User: The target is a DUF3305 domain-containing protein from Betaproteobacteria, possibly one domain of it, and the binder is an 84-residue minibinder. These are the two sequences.
Target: MNYSVPMNERPSRTVAVILETAPANNRWEDFQWRLVAAVPDMGGEPRDGLRNASGHQRIFPGLELTLFQDEAEGYYLNASSGEPSVFVTVRFDEATGQPYAFMATLSYNEAARRMDGGERVERVPAWPELAEWLSAWVDVHYKPEPKQRRKPGSFKGKEGRLRERN
Starting binder: QEVVAVDDDDGDVIIVFPGFGSFPLSYDPDTGDISLRTGKHIVVFTIDADDIDEFVKSLKQWYSDDAVRRLERLLERARRRRRR

This is the structural model for those sequences.
């Protein structure tokens, strides 16, 4: 079997994310914004949500969380952390300056690469059912080894130790 | 999972879905708004008729068929009551 993996065999689920902008005492074009939450997807187009004196929510549905084997370490690091998260790359509309959710990932390593490349990556907690889905996949597709012992400075064995492989 | 509908004295109907997974969810039939509690924030969005099927499909990714069917029935009843 060639290494090529059909795309329809990769698990994928959709979420929506919410960005909130708030009035600030900014002069010219500055406002405060933040990533508020990831929730189950509701479909449709990006749209307005809650609007009150504290801020204005925008909802970005249809973000795919697809699990790729070559990101398995990144998923493991996320799933085994104290707070599994959805990492969202945020970009800004060139015409309006408004923030929007460009993409989301569950891979800590992908998020780190995007940050190293200069992108704005924010995170929000993955709700329990999402975290369970991720953990179940990681348990099947990734083994965090190395519990291997260092190779002793023996390249020749004299003893045996063991078998601690490692 | 229990689902509770609550009428207030002003004639508004609020459907509360306690224990619908990790998101306590309510539906306001007067505005069509759905609210989700996400820890310290409340997220509000409106679901058009065209989006209902997609929302239900998305919830089936995360929740049991039984919980989703109960939600569907309550939304249908609440939408009929507010139609005027």
């Amino acid at each position: 079997m060639n290494y090529s993996v059909p795309m329809n065999e990769r698990p994928s689920r959709t979420v929506a994310v919410i960005l909130e902008t708030a009035p600030a005492n900014n002069r010219w074009e500055d406002f405060q914004w933040r990533l508020v939450a990831a929730v189950p997807d509701m479909g449709g187009e990006p749209r307005d949500g809650l609007r009150n004196a504290s801020g204005h929510q925008r909802i970005f549905p249809g973000l795919e969380l697809t699990l790729f084997q070559d990101e398995a370490e990144g998923y493991y690091l996320n799933a085994s952390s104290g707070e599994p998260s959805v990492f969202v790359t945020v970009r800004f509309d060139e015409a309006t300056g408004q923030p929007y959710a460009f993409m989301a990932t569950l891979s800590y390593n992908e998020a780190a690469r995007r940050m190293d490349g200069g992108e704005r990556v924010e995170r929000v907690p993955a709700w329990p059912e999402l975290a369970e889905w991720l953990s179940a996949w990681v348990d099947v597709h990734y083994k965090p080894e190395p519990k291997q012992r260092r190779k002793p400075g023996s390249f020749k064995g004299k003893e045996g130790r063991l078998r601690e492989r490692n | 999972q229990e689902v509770v509908a609550v009428d207030d004295d002003d004639g508004d109907v609020i459907i509360v879905f306690p224990g619908f997974g990790s998101f306590p969810l309510s539906y306001d039939p007067d505005t069509g708004d759905i609210s989700l509690r996400t820890g310290k924030h409340i997220v509000v969005f409106t679901i058009d008729a065209d989006d209902i099927d997609e929302f239900v499909k998305s919830l089936k990714q995360w929740y049991s068929d039984d919980a989703v069917r109960r939600l569907e029935r309550l939304l249908e009843r609440a939408r009929r009551r507010r139609r005027r």
Where on the target does the binder sit?

Model: It sits on a mostly greasy patch. Target strands supply I18, V36, V39, P40, L50 and I59, with M42 in a nearby loop. W127, P128, L130 and W133 form a second greasy area, next to the acidic E129. R13, R34 and R47 add positive charge. The binder meets this with a loop around S22 and F23, two strands (roughly 36 to 45), and a helix that runs from about 51 to W62. Everything here, structures and verdicts alike, comes from computed interface predictions; no affinity has been measured.

User: Take L36P with F45N, both on the binder's strands. Would the pair strengthen how the binder grips the target?

Model: No, it is predicted to weaken the grip severely, so the working design stays as it was. L36 packs against the target's V39, and F45 against M42 and I59. With both mutations, the model no longer places the binder with confidence. One likely factor is that N45 offers a polar side chain to two greasy target residues, though the pair can't be separated.

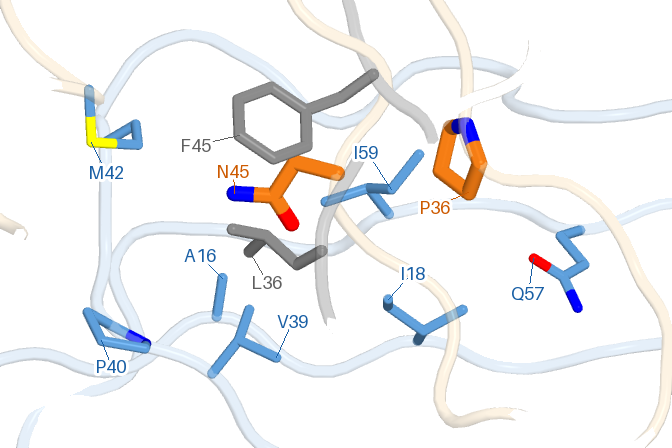
Close-up of F45N and L36P near target residues V39, P40, M42 and I59, with the old side chains gray, the new ones orange and the target's residues blue. Here and below, any dashes link polar atoms that lie close in one sampled model; some don't hold up in repeat predictions, and the text doesn't count them.

User: Next is K40S, Q61F and W62F. Rate the set as a modification to the binder's binding.

Model: Harmful, most likely, and by a large predicted margin; none of it is kept. K40 has no steady contact to lose. Q61, late in the helix, packs on R13 and hydrogen-bonds to R13 and T14. Its neighbor W62 covers R13, P40, W127, E129, L130 and W133. The new design has no dependable pose. F61 can't hydrogen-bond through its side chain, which probably hurts, but F62 is also smaller than tryptophan, and the blame can't be divided.

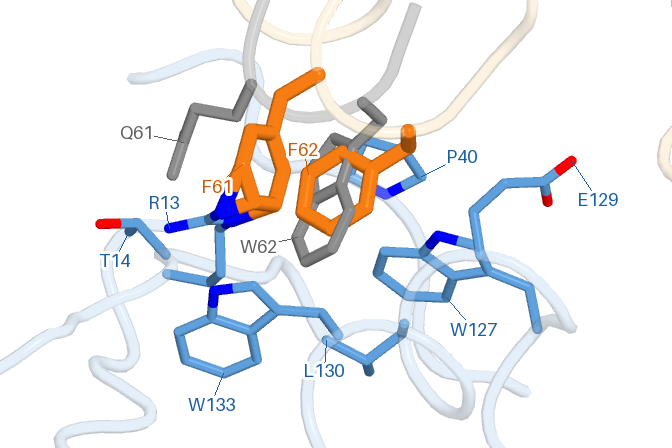
Close-up of W62F and Q61F with target residues R13, T14, P40, W127, E129, L130 and W133.

User: Is S22A with Q61V likely to be harmful to binding?

Model: Yes, likely harmful, and the predicted drop is large. The working design is unchanged. In the binder's loop, S22 touches P128 and hydrogen-bonds to E129, while Q61 bonds to R13 and T14. Neither alanine nor valine has a side chain that can hydrogen-bond, which may be why the predicted interface falls apart.

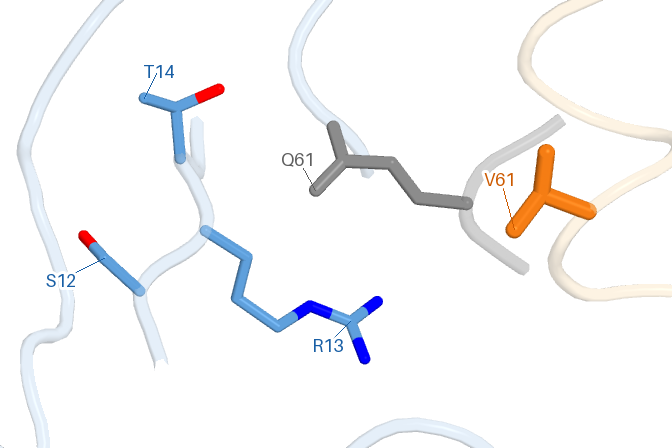
Close-up of Q61V with target residues S12, R13 and T14.

User: Quick sanity check on S22E, F55N and W62Y: gain, loss, or wash?

Model: Loss, and a heavy one by prediction, so all three are dropped. S22 sits beside the target's E129, F55 packs on M42 from the helix, and W62 spans its six-residue patch. No confident placement survives the change. E22 would bring a negative charge up to E129, a plausible source of repulsion, but the other two mutations could matter just as much.

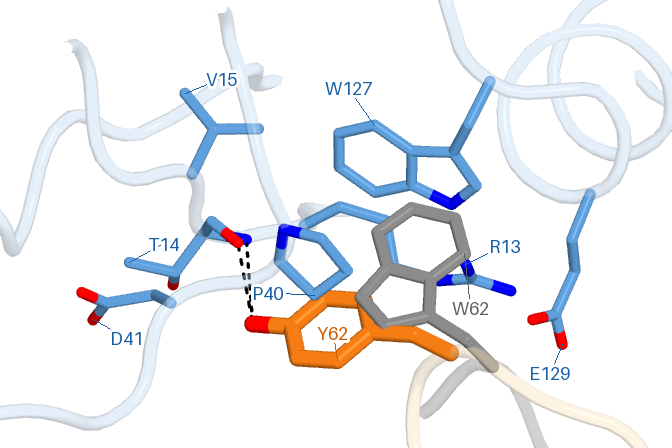
Close-up of W62Y with target residues R13, T14, P40, W127 and E129.

User: Now S58N, Q61I and W62D, all on the helix. Would they strengthen the binder's hold?

Model: No, the modelled grip becomes far weaker, and the working design carries on without them. S58 packs on D41 and hydrogen-bonds to its backbone. Q61 and W62 make the contacts already described. The model can't settle on a pose for the new version. D62 replaces a large aromatic ring with a small acid, likely a poor match for P40, L130 and W133.

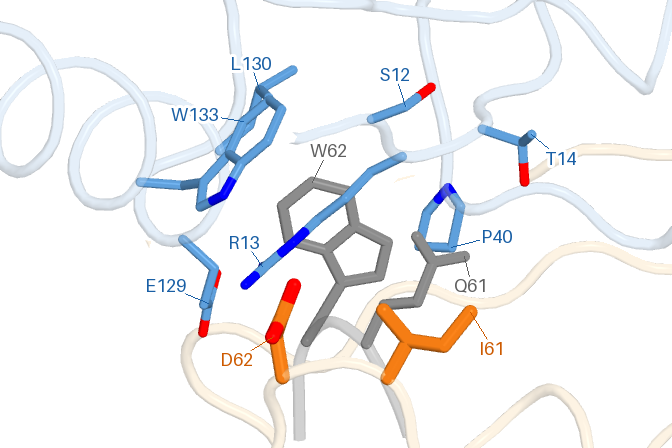
Close-up of W62D and Q61I, with the variant laid onto the earlier design's pose, near target residues R13, T14, P40, E129, L130 and W133.

User: Rate H41M, E54A and F55S as a modification to the binder's binding.

Model: Harmful, most likely; the predicted fall is large and the mutations are not adopted. H41, on a strand, hydrogen-bonds to R34 and packs on V36. E54 rests on G43, and F55 on M42. The combination leaves no trustworthy pose. S55 is small and polar, so it probably gives M42 little to pack against, but three contacts change at once.

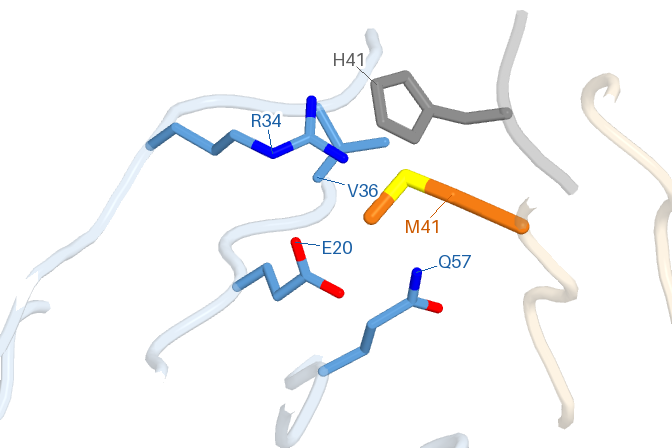
Close-up of H41M with target residues E20, R34, V36 and Q57.

User: Is P24I with T38V likely to be harmful?

Model: No, likely beneficial: the pair is predicted to bind better, by a plain margin. I24 and V38 are carried forward into the working design. The contacts say little about why. Position 24 has no steady target contact before or after. T38 packs on A37, while V38 just grazes V39. Valine's greasier side chain may suit this strand-lined area, but the two mutations aren't tested apart.

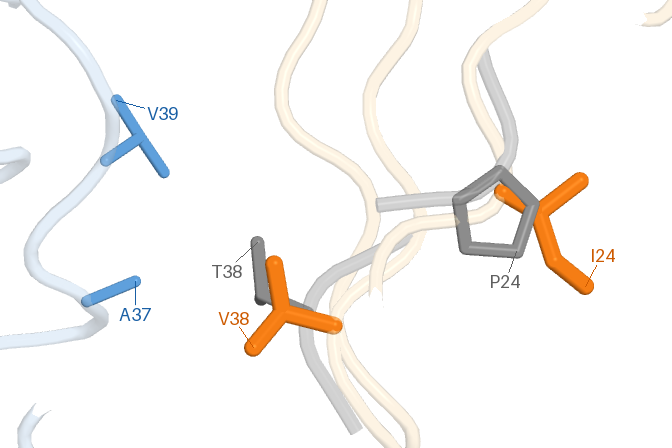
Close-up of T38V and P24I with target residues A37 and V39.

User: On that updated design, a quick sanity check on E54T, Q61D and Y63L: gain, loss, or wash?

Model: Loss, predicted to be large, so the working design keeps E54, Q61 and Y63. T54 still packs on G43. D61 forms a salt bridge with R13 but gives up the hydrogen bonds to R13 and T14, and L63 loses Y63's contact with E129. Elsewhere, S22 lets go of P128 and F23 of W127, while F20 gains W127 and D51 pairs with R47. The new charge pairs apparently don't make up for what goes missing.

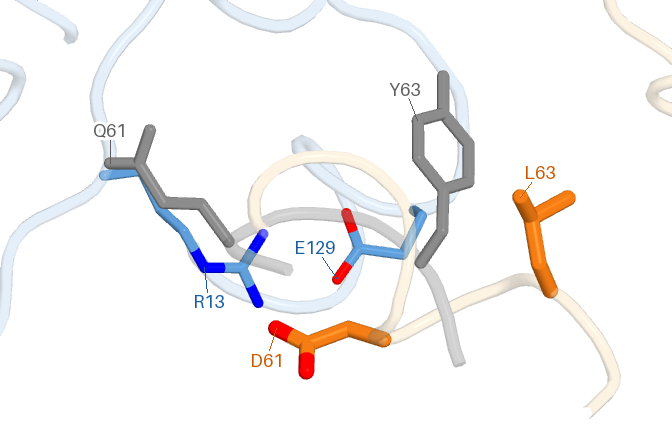
Close-up of Q61D and Y63L, with the old binder laid onto the new pose, near target residues R13 and E129.

User: Would V38F, S58A and Y63W strengthen how the binder grips the target?

Model: No, the grip is expected to weaken greatly, and the working design stands. V38 only grazes V39, S58 packs on D41 and bonds to its backbone, and Y63 packs on E129. Afterwards there is no reliable pose to read. A58 can't make the hydrogen bond that S58's side chain makes, a likely cost, though the two bulkier aromatics may contribute too.

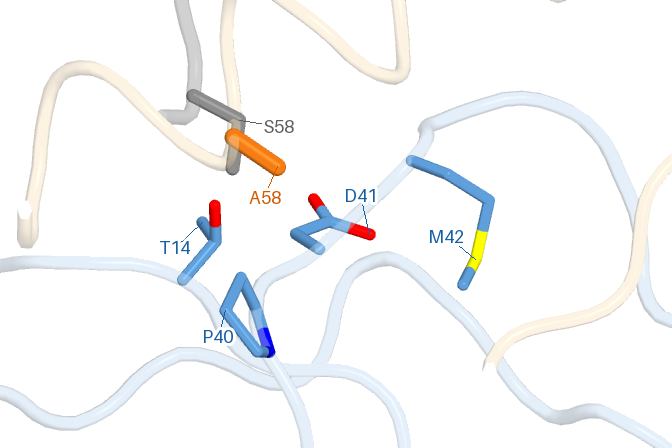
Close-up of S58A, with the variant laid onto the earlier design's pose, near target residues T14, P40, D41 and M42.

User: Rate G19R with Q61H.

Model: Harmful, most likely, again by a large predicted margin; G19 and Q61 stay. On paper R19 looks attractive, because it reaches from the loop to pack on P128 and E129 and forms salt bridges with E129 and E132. But H61 keeps only its packing on R13, without the hydrogen bonds to R13 and T14, and S22 loses P128. The likely lesson is that added charge pairs don't guarantee a better interface.

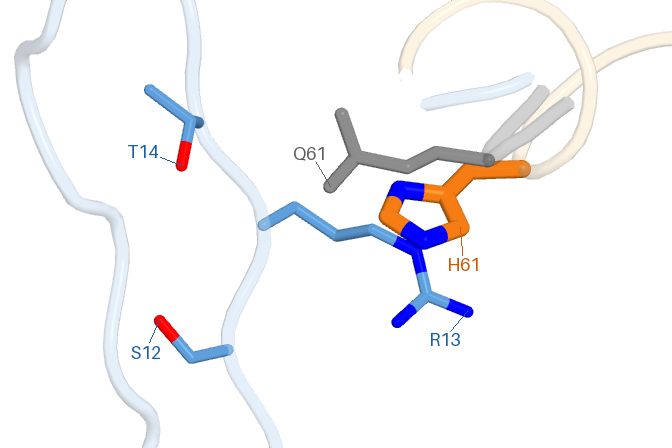
Close-up of Q61H with target residues S12, R13 and T14.

User: Is F23Y with V44P likely to be harmful to binding?

Model: Yes, likely harmful, though the predicted loss is plain rather than drastic. The working design doesn't change. F23 packs on V39, P40 and W127, and Y23 holds only W127. P44 still packs on L50 and bonds to Q57 through its backbone, but I42 loses its own backbone bond to Q57. S22 and H41 also lose packing on P128 and V36. F45 gains I18 and D51 pairs with R47, without rescuing the result. Tyrosine's added polarity may suit the greasy V39 and P40 less well.

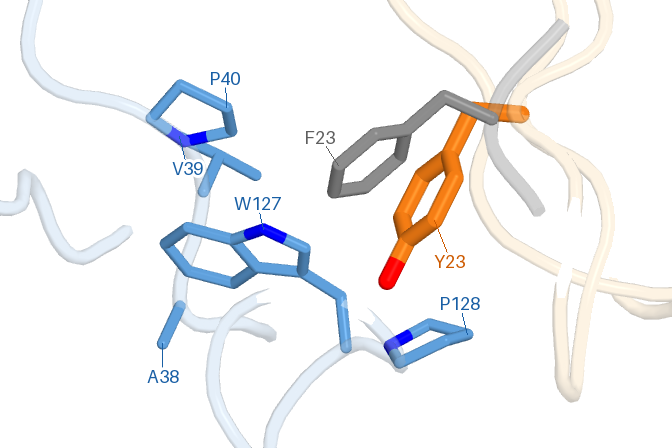
Close-up of F23Y with target residues A38, V39, P40, W127 and P128.

User: Quick sanity check on F45Y with W62D: gain, loss, or wash?

Model: Loss, with a large predicted drop, and neither mutation is kept. F45 packs on M42 and I59, and W62 covers the wide patch from R13 to W133. The new design has no confident pose. As before, an acid in place of W62's ring is a probable problem, but F45Y comes with it, so its own effect stays unknown.

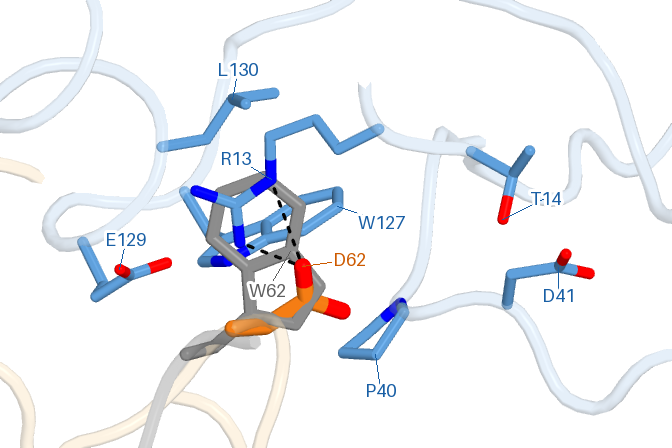
Close-up of W62D with target residues R13, T14, P40, W127, E129 and L130.

User: What about V43M, F45M and Y63F, which all stay fairly greasy? Would they strengthen the grip?

Model: No, the model predicts a much weaker one, and the working design is retained. V43 packs on I18, F45 on M42 and I59, and Y63 on E129. With the set in place, the binder's position is no longer predicted confidently. Greasiness alone evidently isn't enough; side-chain size and shape probably matter too, but the contacts can't say at which position.

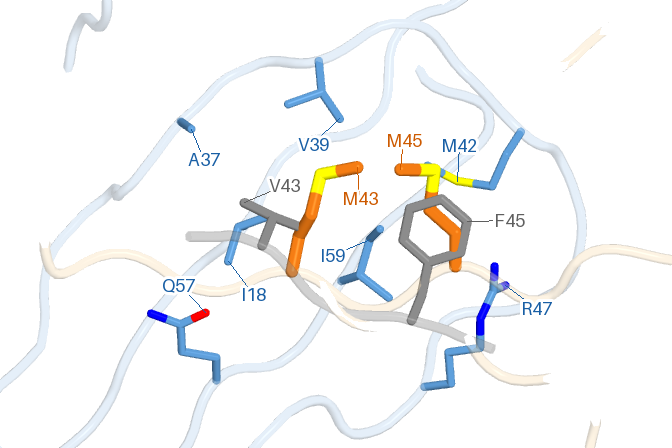
Close-up of V43M and F45M with target residues I18, V39, M42, Q57 and I59.

User: Rate L36E, V43N and F55R as a modification to the binder's binding.

Model: Harmful, most likely, with a large predicted loss; all three are discarded. L36 packs on V39, V43 on I18 and F55 on M42, each one greasy side chain against another. The replacements are charged or polar, a likely mismatch at all three places, and the interface can no longer be modelled with confidence.

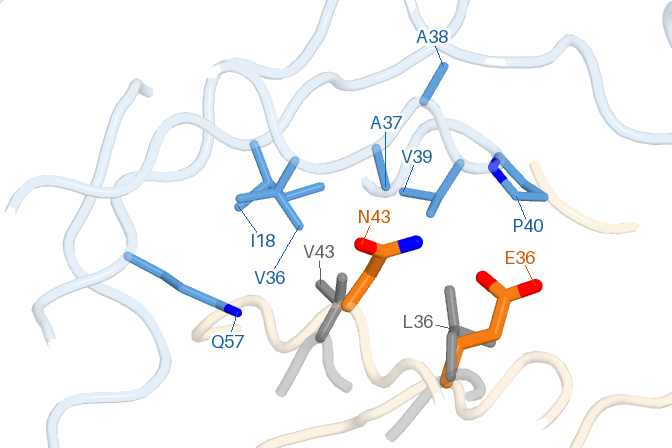
Close-up of V43N and L36E, with the variant laid onto the earlier design's pose, near target residues I18, V36, V39 and Q57.

User: Is S22N, F23N and L59F likely to be harmful?

Model: Yes, likely harmful, and strongly so by prediction. The working design holds. S22 touches P128, F23 packs on V39, P40 and W127, and L59 packs on P40 from the helix. The changed version has no dependable pose. N23 is polar where the target is greasy, which probably costs something, but L59F and S22N can't be cleared.

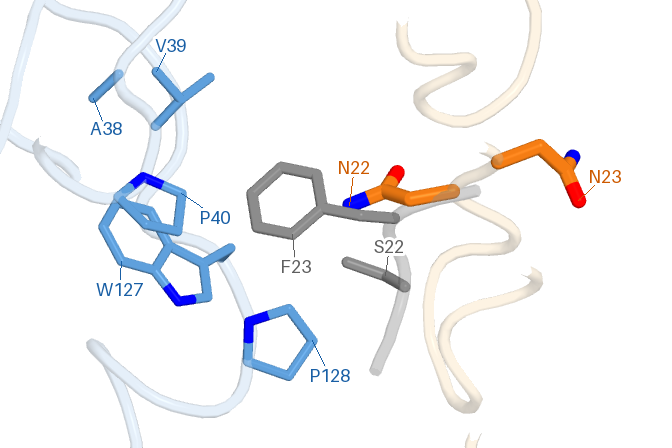
Close-up of F23N and S22N, with the variant laid onto the earlier design's pose, near target residues V39, P40, W127 and P128.

User: Quick sanity check on F23M, V43L and F45L: gain, loss, or wash?

Model: Loss, a plain one by prediction but not a collapse, and the working design keeps its original side chains. M23 holds P40 and W127 but drops V39. L45 keeps M42 and I59 and adds I18. L43, however, gives up I18 for a marginal touch on V36 and Q57, and I42 loses its backbone bond to Q57. The larger leucine may fit less well than valine at 43, though this is only an inference from a three-way change.

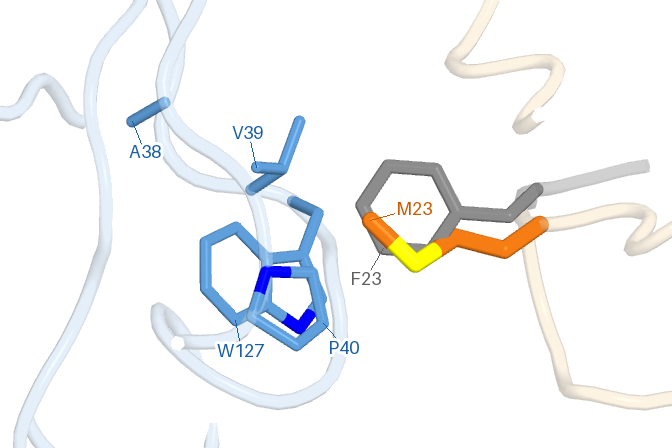
Close-up of F23M with target residues A38, V39, P40 and W127.

User: And V4T, F23L and D51E: would they strengthen how the binder grips the target?

Model: Yes, the predicted grip is far stronger, and all three mutations join the working design. T4, like V4, has no steady target contact. L23 keeps P40 and W127 while losing V39, which V38 now packs on. E51 forms a salt bridge with R47, where D51 had no steady contact. S22 gains a backbone hydrogen bond to E129, and Y63 one to W127. E51's longer acidic side chain may help it reach R47, but D51 makes the same pairing in two weaker designs, so that bridge can't explain the gain alone.

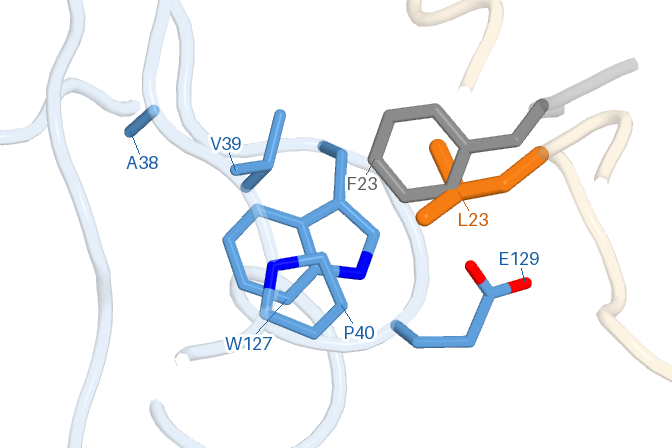
Close-up of F23L with target residues A38, V39, P40, W127 and E129.

User: Which design comes out best overall?

Model: This last one, predicted to be far better than the start. It differs by V4T, F23L, P24I, T38V and D51E.
Best design: QEVTAVDDDDGDVIIVFPGFGSLILSYDPDTGDISLRVGKHIVVFTIDADEIDEFVKSLKQWYSDDAVRRLERLLERARRRRRR

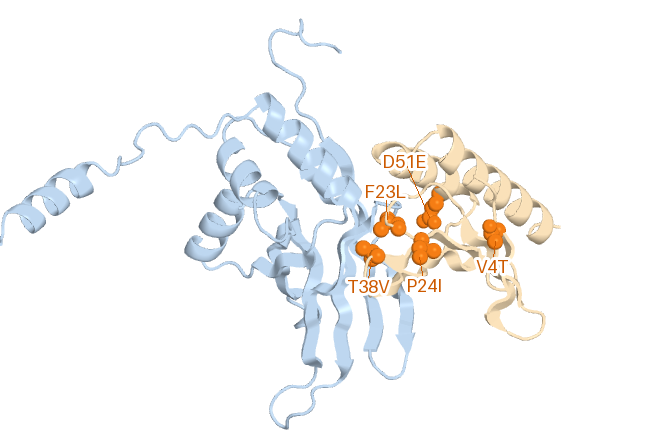
The whole final complex, with the target pale blue, the binder pale orange, and the side chains that differ from the start shown as orange spheres.

User: So what does this target want from a binder?

Model: The predictions favor a greasy core with a few well-placed polar contacts. Toward V39, M42, I18 and I59, they favor keeping L36, V43, F45 and F55. Every replacement tried there sits in a weaker design, including greasy ones at 43 and 45, so matching greasiness alone isn't a safe rule.

W62 looks like the broad anchor across P40, W127, L130 and W133. Phenylalanine, tyrosine and aspartate there all appear in much weaker designs, always with other mutations. Beside it, Q61 supplies hydrogen bonds to R13 and T14, and none of its five replacements appears in a design that holds up. S58 near D41 and S22 near E129 are also best left alone, with the same doubt about shared blame.

Position 23 wants a greasy side chain against P40 and W127. Leucine appears in the best design, while tyrosine, methionine and asparagine appear in weaker ones. Valine at 38 and glutamate at 51, facing R47, also belong to improved designs, but neither is tested alone.

What the predictions advise against is putting polar or charged side chains against the greasy strands, an acid at 22 beside E129, or trading established contacts for new salt bridges. R19 and D61 both gain such bridges in designs that are predicted to bind far worse.